The target is a nuclear transport factor 2 (NTF2) family protein from an unclassified Pelagibacterium, and the sequence used here may be only one domain of it. NTF2-like proteins are small folds in which helices pack against a curved sheet, often around a pocket. The binder is a nanobody, a single antibody domain whose three CDR loops usually do most of the gripping. Everything below is computed, not measured: the complexes are predicted structures, and each change was judged by how good its modelled interface looked.

Target sequence: MKRAKSDFDAFFQSYVRAYNRSLGESVDVHGIRSHFSESFIAAGPGTVMTGDNDETFTETLQKGYAFYKSIGTRRMEVTSVEVTDIDEEHYLAKVGYQAQYEKDGEAIAIPFCVSYLLEERDGRLKVFGFVAGDEMELYRQHGLIER

Starting nanobody: QVQLVESGGGLVQAGGSLRLSCAVSGRTISDYDTGWFRQAPGKEREFVATILSDINIPLYADSVKGRFTISRDTAKNMVFLQMNSLKIEDTALYYCAVDRFHYLGGRPFLHEDTYWGQGTQVTVSS

This is the structural model for those sequences.
């Protein structure tokens, strides 16, 4: 591994801190966007899309955090980071998370994973792609949204 | 080909109400996220409210929650924003927007184009 494992741990802890700040009064747009390349690929069940790290992404983030708050999201934690080198400047990171929710006074915890493509850019790590599972189905299964 | 026409803006005193309308052509709104953004002078355009097509639920920015209500009439292909208890801070150009959000990893990332109207001015006076 060309980078120390602790660099990847710090990267995802930094991302999760920005995520958790964004559940507050305003979205930490700069904190979130600083983790992404200028362009990136986003994929999930039945879809592959491209995104640009621009003002459209900022508008998307505002809607996204409104959604997270609407389903009762309280915080997210990194539970694991598994890294595979692709080459000297590119990495695959499989990241485990656990998110905490509150619904009707009851605490709900949901584990999930996201796979990330990371690049070296000017001495920093940046996400240039990710693959996520069907989080909407997880929300339905746990009663956070209607079926 | 896609057109969004907003109406219902105007001048209103603080504490008053307005109802914005958006007539959409070229897209069937039941297939899309349809909602409202606003832009005050010297500020970035900000999210106000939307109806998520996948699950048919409304979302609101914290600043308008409890005061604004979004609704739609899918038969007429129209979207509405009922704005109550208006504050001076609500003064802005209000844009109707049509897009399709895909919720990947709990973060909506758009690939499809967002369609915008020309906007309707809302001015709240003391």

Residues are numbered straight along each chain as shown, not by an antibody scheme.

The target site has two characters. One is a helix surface running from E55 to S70, with charged residues (E55, E59, K63, K69) beside greasy ones (A66, F67). The other is a mostly hydrophobic hollow lined by strand residues such as F40, A42, M49, F112, V114 and F130, with Y15 and Y19 nearby. A further helix adds E135, M136, Y139 and R140 at the rim. In the starting model, the nanobody's framework residues R45 and D62 form salt bridges with target E59 and K69. Its D33 (CDR1) and D99 (CDR3) both pair with K63, L52 and L59 rest on F67, and the long CDR3 covers the hollow.

Step 1 made two changes in CDR3, G105N/R107F. The calculation saw essentially no difference, so the parent sequence stayed as it was. G105 had made only slight contact with the target, while N105 touched F112, V114 and E135 and its backbone hydrogen-bonded to E135. R107 had hydrogen-bonded to Y15; F107 gave that up for contacts with Y15, I32, F36 and L61. Greasy contact gained may simply have offset polar contact lost.

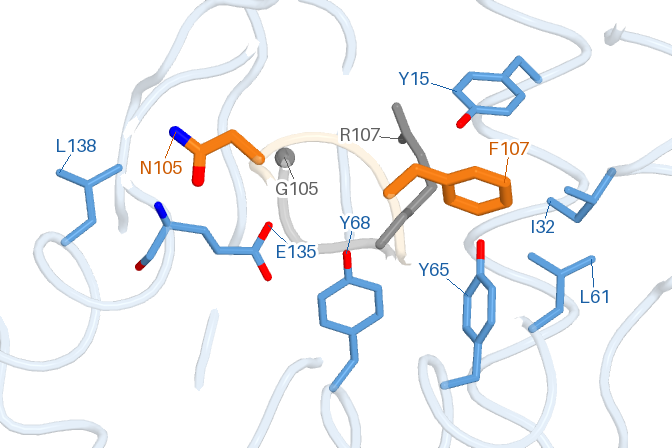
G105N and R107F in close-up, with the old side chains gray, the new ones orange and target residues including Y15, I32, L61, Y68 and E135 blue. Here and below, any dashes link polar atoms that lie close in one sampled model; only those that persist from model to model count as bonds in the text.

Step 2 changed two neighbors near the tip of CDR3, P108V/F109P. The modelled interface improved, and the pair was carried into the parent sequence. P108 had lain against T60 and G64 on the target helix, and F109 against F40, A42 and F130 in the hollow. Afterwards the roles were swapped: V108 met F36, F57 and F130, while P109 sat by T60, L61, G64 and Y68. A likely reason is that compact, greasy side chains suit both places, though the two changes cannot be told apart.

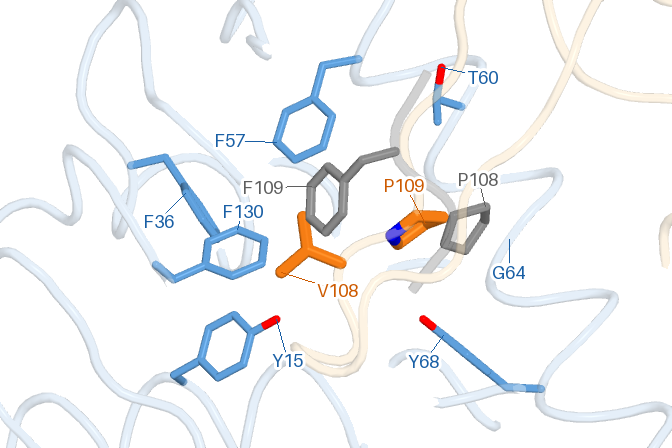
P108V and F109P, with the old binder laid onto the new pose, near target residues F36, F57, T60, G64 and F130.

Step 3 paired a CDR2 change with one in CDR3, L52E/Y103Q. It was predicted to bind far worse, and the parent sequence was kept. E52 still touched F67, as L52 had. Q103 kept Y103's contacts with F67, Y68, E135 and M136 and even added hydrogen bonds to Y68 and E135. Elsewhere, I55 lost M136 and F101 lost K63. A charged side chain against the aromatic F67 is a plausible culprit, but Q103 changed at the same time.

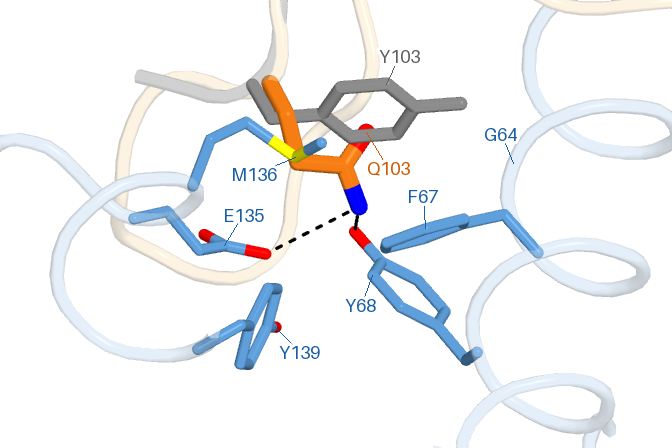
Y103Q in close-up, with target residues F67, Y68, E135 and M136.

Step 4 joined D33Y in CDR1 to G105R in CDR3. The combination was strongly disfavored by the calculation and was dropped. In the parent sequence, D33 formed a salt bridge with K63, and the backbone of G105 hydrogen-bonded to E135. The model could not place the changed nanobody with confidence, so there are no new contacts to read. Tyrosine does lack the negative charge that paired with K63, which may be part of the problem.

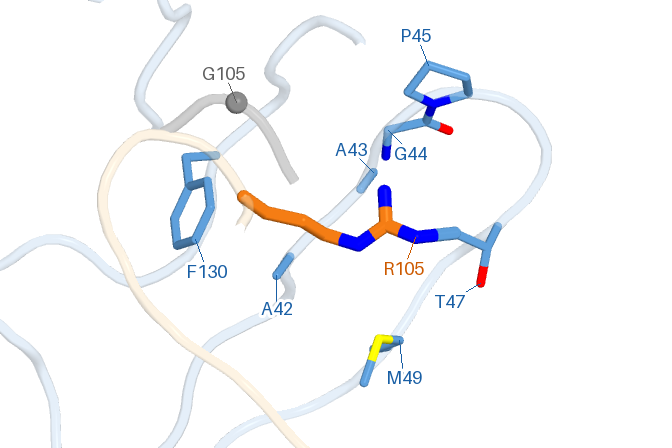
G105R in close-up, with target residues A42, T47, M49 and F130 among those drawn.

Step 5 trimmed two side chains to alanine, L52A in CDR2 and D99A in CDR3. The modelled interaction became much weaker, and the parent sequence stood. L52 had covered F67, and D99 had held a salt bridge with K63. Again no trustworthy placement emerged. Alanine is too small to replace leucine's greasy surface and has no charge to offer K63, so either loss could matter.

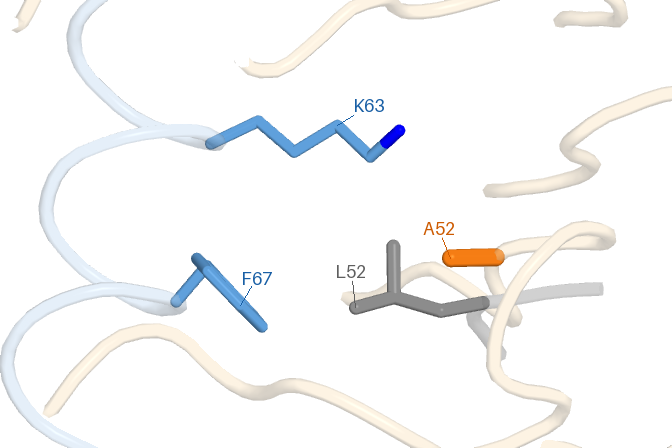
L52A in close-up, with target residues K63 and F67.

Step 6 placed phenylalanine at two adjacent CDR3 positions, Y103F/L104F. This was computed to be favorable, and both changes were carried forward. F103 kept the contacts of Y103 with F67, Y68, E135 and M136 and added G64. F104 kept A42, T47 and M49 and also reached A43 and F130. The gain came even though D33 lost its salt bridge with K63 in the model. The larger aromatic ring at 104 probably covers more of the hydrophobic hollow.

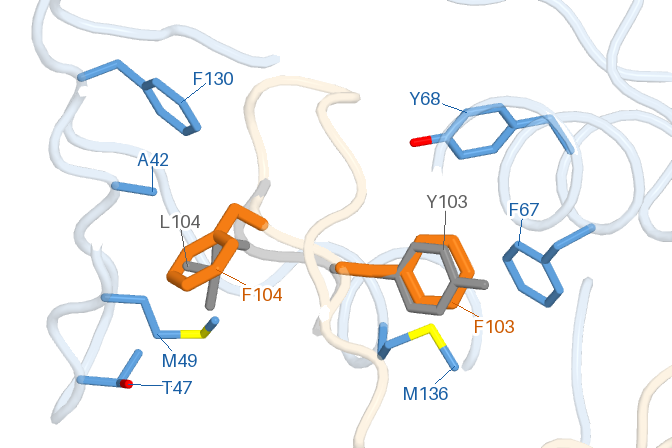
Y103F and L104F in close-up, with target residues A42, M49, F67, F130 and M136 among those drawn.

Step 7 altered both ends of the CDR2 region, D54Y/L59M. The modelled interface deteriorated sharply, and neither change was kept. D54 had been only loosely near R140; Y54 leaned on M136 instead. L59 had rested on F67, whereas M59 touched A66. Nearby, F47 lost its contacts with K63 and A66, and I55 lost M136. Losing the acidic group near the positive R140 may have hurt, but these contacts do not fully explain so large a drop.

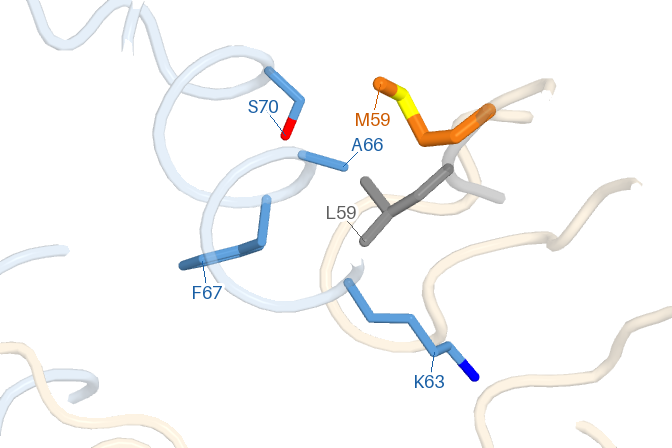
L59M in close-up, with target residues K63, A66, F67 and S70.

Step 8 combined D54E in CDR2 with E112S in CDR3. The pair was favored by the calculation and joined the parent sequence. Where D54 had hardly met the target, E54 formed a salt bridge with R140 and touched M136. E112 had rested on M49, and S112 mostly let go of it. The extra length of glutamate offers a natural explanation, since it brings the same negative charge within reach of R140, but the share owed to E112S is unknown.

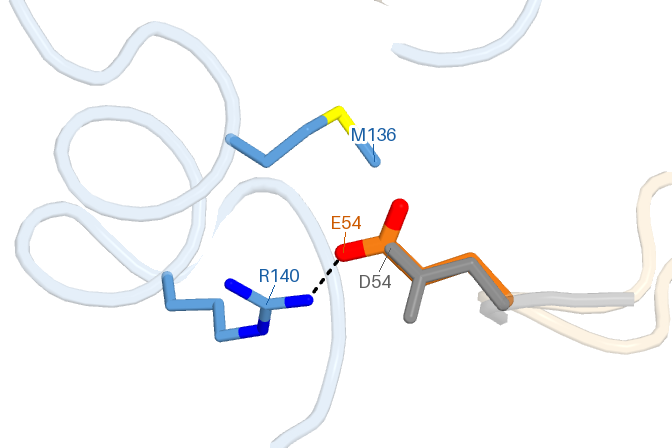
D54E in close-up, with target residues M136 and R140.

Step 9 changed two CDR3 positions, F101Y/G106L. It was predicted to bind much worse, and the parent sequence was retained. F101 had touched T60, K63 and G64; Y101 kept only K63. G106 had skimmed the floor of the hollow, near Y15, V114, F130 and A132, while L106 pushed against Y15, M76 and Y97. P109 also lost L61 and Y68. Leucine may be too bulky for the space the glycine occupied, though F101Y could have contributed.

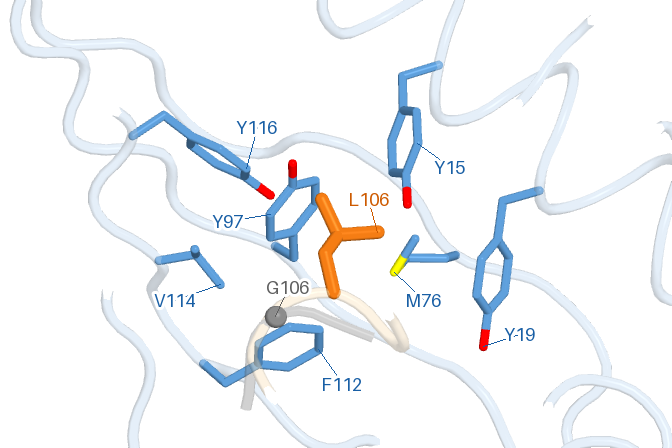
G106L in close-up, with target residues Y15, M76, Y97, F112 and V114 among those drawn.

Step 10 swapped two CDR3 phenylalanines for aliphatic residues, F101L/F103I. The prediction was practically unchanged, so the parent sequence stayed. L101 still touched K63 and G64 but not T60. I103 kept all of F103's neighbors: F67, Y68, E135 and M136. D33 regained its salt bridge with K63, while E54 lost M136. It seems that greasy character matters more than an aromatic ring at these two positions.

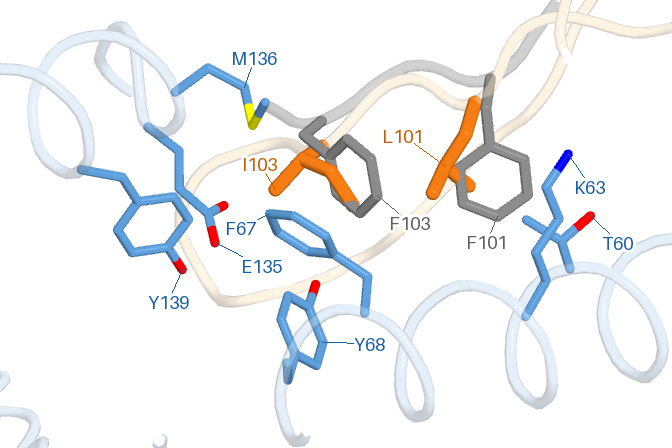
F101L and F103I in close-up, with target residues T60, K63, F67, E135 and M136 among those drawn.

Step 11 introduced two serines in CDR3, G106S/H111S. The modelled interaction grew stronger, and both serines were carried forward. S106 made firm contact with V114 and F130, which G106 had only skimmed. H111 had touched T56 and T60 and hydrogen-bonded to T60; S111 gave up T56 but kept that hydrogen bond. There were costs, as F103 lost Y68 and E135. A small side chain at 106 may fill the space without crowding it, but the benefit belongs to the pair.

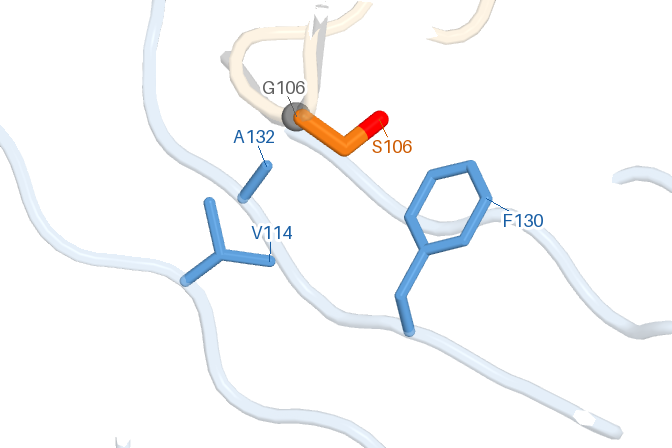
G106S in close-up, with target residues V114, F130 and A132.

Step 12 combined T50E in CDR2 with R107F in CDR3. It was computed to be unfavorable, and the parent sequence held. E50 added a salt bridge with K63, which T50 had merely touched. By now R107 was far busier than at the start: it had a salt bridge with E135, hydrogen bonds to Y101 and Y139, and contacts with Y19, Y68 and F112. F107 kept some of the packing and gained M76 and Y97, but it cannot supply the positive charge. That loss probably outweighed the new salt bridge.

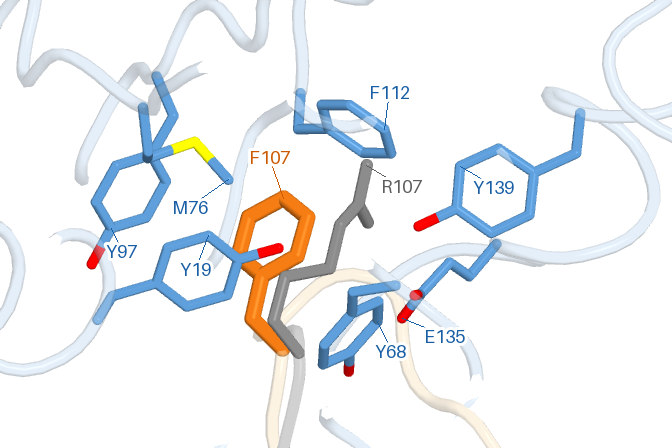
R107F in close-up, with target residues Y19, M76, F112, E135 and Y139 among those drawn.

Step 13 made two CDR3 changes, R107L/P109G. The modelled interface got worse, and neither was adopted. L107 settled among Y15, Y19, M76 and Y97, without R107's salt bridge to E135 or its hydrogen bonds to Y101 and Y139. P109 had touched T60 and L61, while G109 made little contact at all. V108 also lost F36 and F40. Losing the arginine's charge and the proline's bulk are both reasonable explanations.

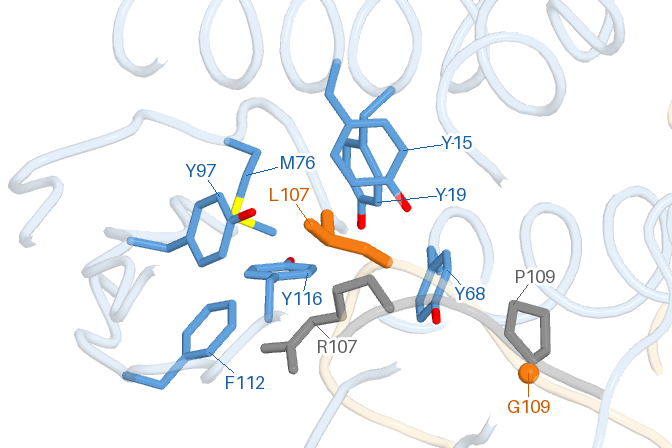
R107L and P109G in close-up, with target residues Y15, Y19, Y68, M76 and Y97 among those drawn.

Step 14 tested G105P/S111H, again in CDR3. The calculation disfavored it heavily, and the parent sequence remained. G105 had shared a backbone-to-backbone hydrogen bond with G133. P105 lost it, despite touching F112, A132, G133 and E135. H111 regained T56 and kept its hydrogen bond to T60, and the backbone of R107 let go of Y68. Proline is bulkier and stiffer than glycine, which may not suit this tight spot. Histidine had already been present at 111 in earlier parents, so it seems the less likely cause.

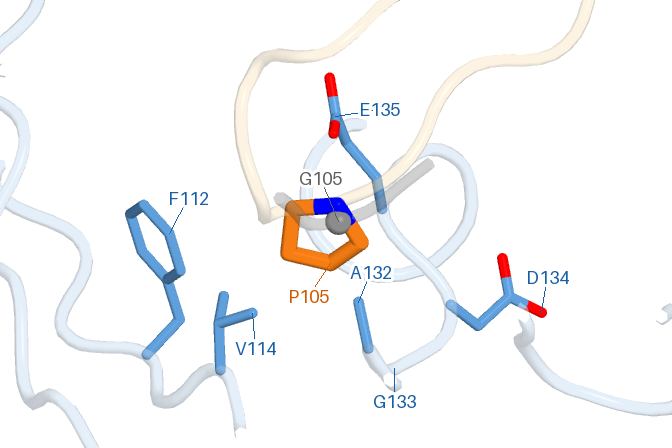
G105P in close-up, with target residues F112, A132, G133 and E135 among those drawn.

Step 15 combined S106G with R107L. The pair was predicted to bind worse and was set aside. G106 returned to skimming the hollow, without the firm contacts S106 had made with V114 and F130. L107 touched Y15, Y19, M76, Y97 and F112, but once more the salt bridge with E135 was gone. F103 regained Y68 and E135, evidently not enough to compensate. The missing positive charge is again a fair suspect, alongside the missing serine.

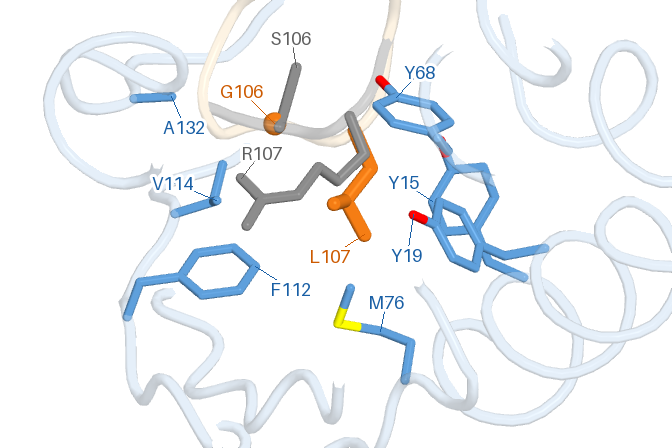
S106G and R107L in close-up, with target residues Y15, Y19, M76, F112 and V114 among those drawn.

Step 16 made two small changes facing K63, T50S in CDR2 and D99T in CDR3. The calculation called it a draw, leaving the parent sequence in place. S50 touched K63 just as T50 had. T99 lost the salt bridge of D99 and hardly met K63, while L52 picked up a contact there. With other acidic groups close to this lysine, one salt bridge may be dispensable.

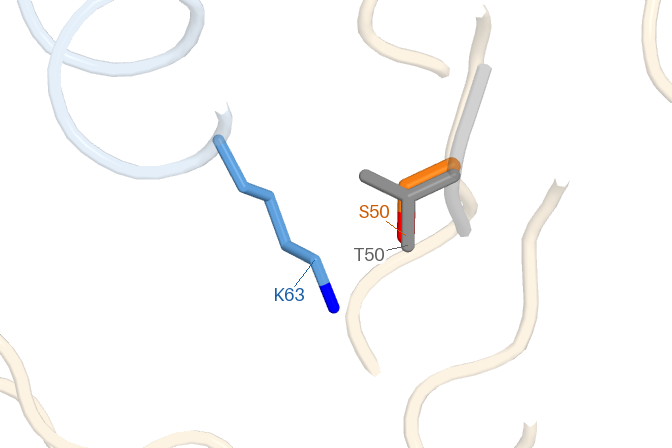
T50S in close-up, with target residue K63.

Step 17 joined T50K in CDR2 to F101W in CDR3. The modelled interaction was far weaker, and the parent sequence was unchanged. T50 had touched K63, and F101 had covered T60, K63 and G64. No dependable placement was found for the changed nanobody. Lysine at 50 would bring a second positive charge towards K63, a likely source of repulsion, although the bulkier tryptophan may also have interfered.

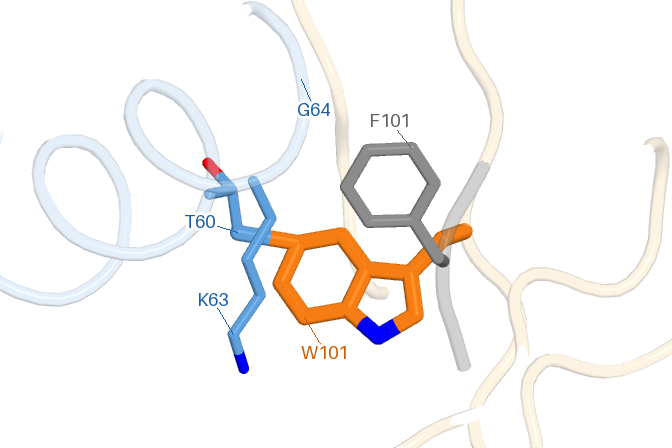
F101W in close-up, with target residues T60, K63 and G64.

The best design is therefore the parent sequence left by step 11. It carries D54E, Y103F, L104F, G106S, P108V, F109P, H111S and E112S, and is predicted to bind far better than the starting nanobody.

Final nanobody: QVQLVESGGGLVQAGGSLRLSCAVSGRTISDYDTGWFRQAPGKEREFVATILSEINIPLYADSVKGRFTISRDTAKNMVFLQMNSLKIEDTALYYCAVDRFHFFGSRVPLSSDTYWGQGTQVTVSS

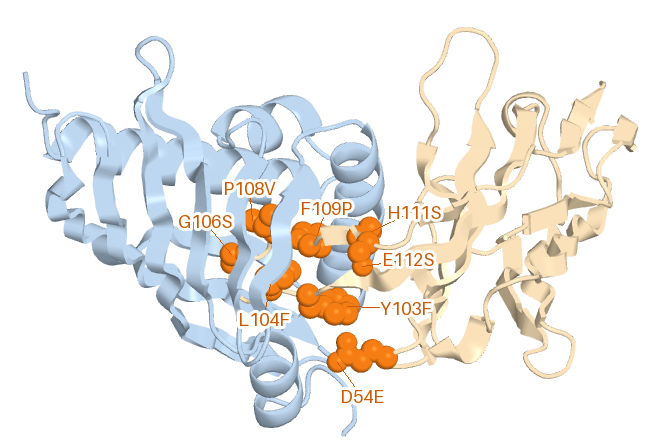
The whole final complex, with the target pale blue, the binder pale orange and the side chains that differ from the start shown as orange spheres.

What does this target want from a binder? In the hollow, the predictions favor greasy side chains of fitting size: phenylalanine at 104 and valine at 108, with compact proline at 109 against the helix. Position 106 appears to want something small, with serine doing well and leucine poorly. Glycine is the safest choice at 105, where asparagine was neutral but arginine and proline came with large losses.

Around F67, leucine at 52 looks important, since both glutamate and alanine there accompanied steep drops. Leucine at 59 is also worth keeping, on thinner evidence. Positions 101 and 103 seem to need hydrophobic bulk, and aliphatic residues served about as well as phenylalanine.

Charge should match the partner. The predictions favor glutamate at 54 facing R140, and arginine at 107 once it reaches E135; replacing it there went with a worse result all three times. Near K63, a small neutral residue at 50 is enough, and lysine is best avoided. Aspartate at 99 looks replaceable by threonine, while D33 is prudent to keep, although its salt bridge came and went between models.

Nearly all these lessons come from paired changes, so they are leads rather than proofs. Single changes at 52, 105 and 107 would be the most useful to test next, and only experiments can show whether any of these designs really binds.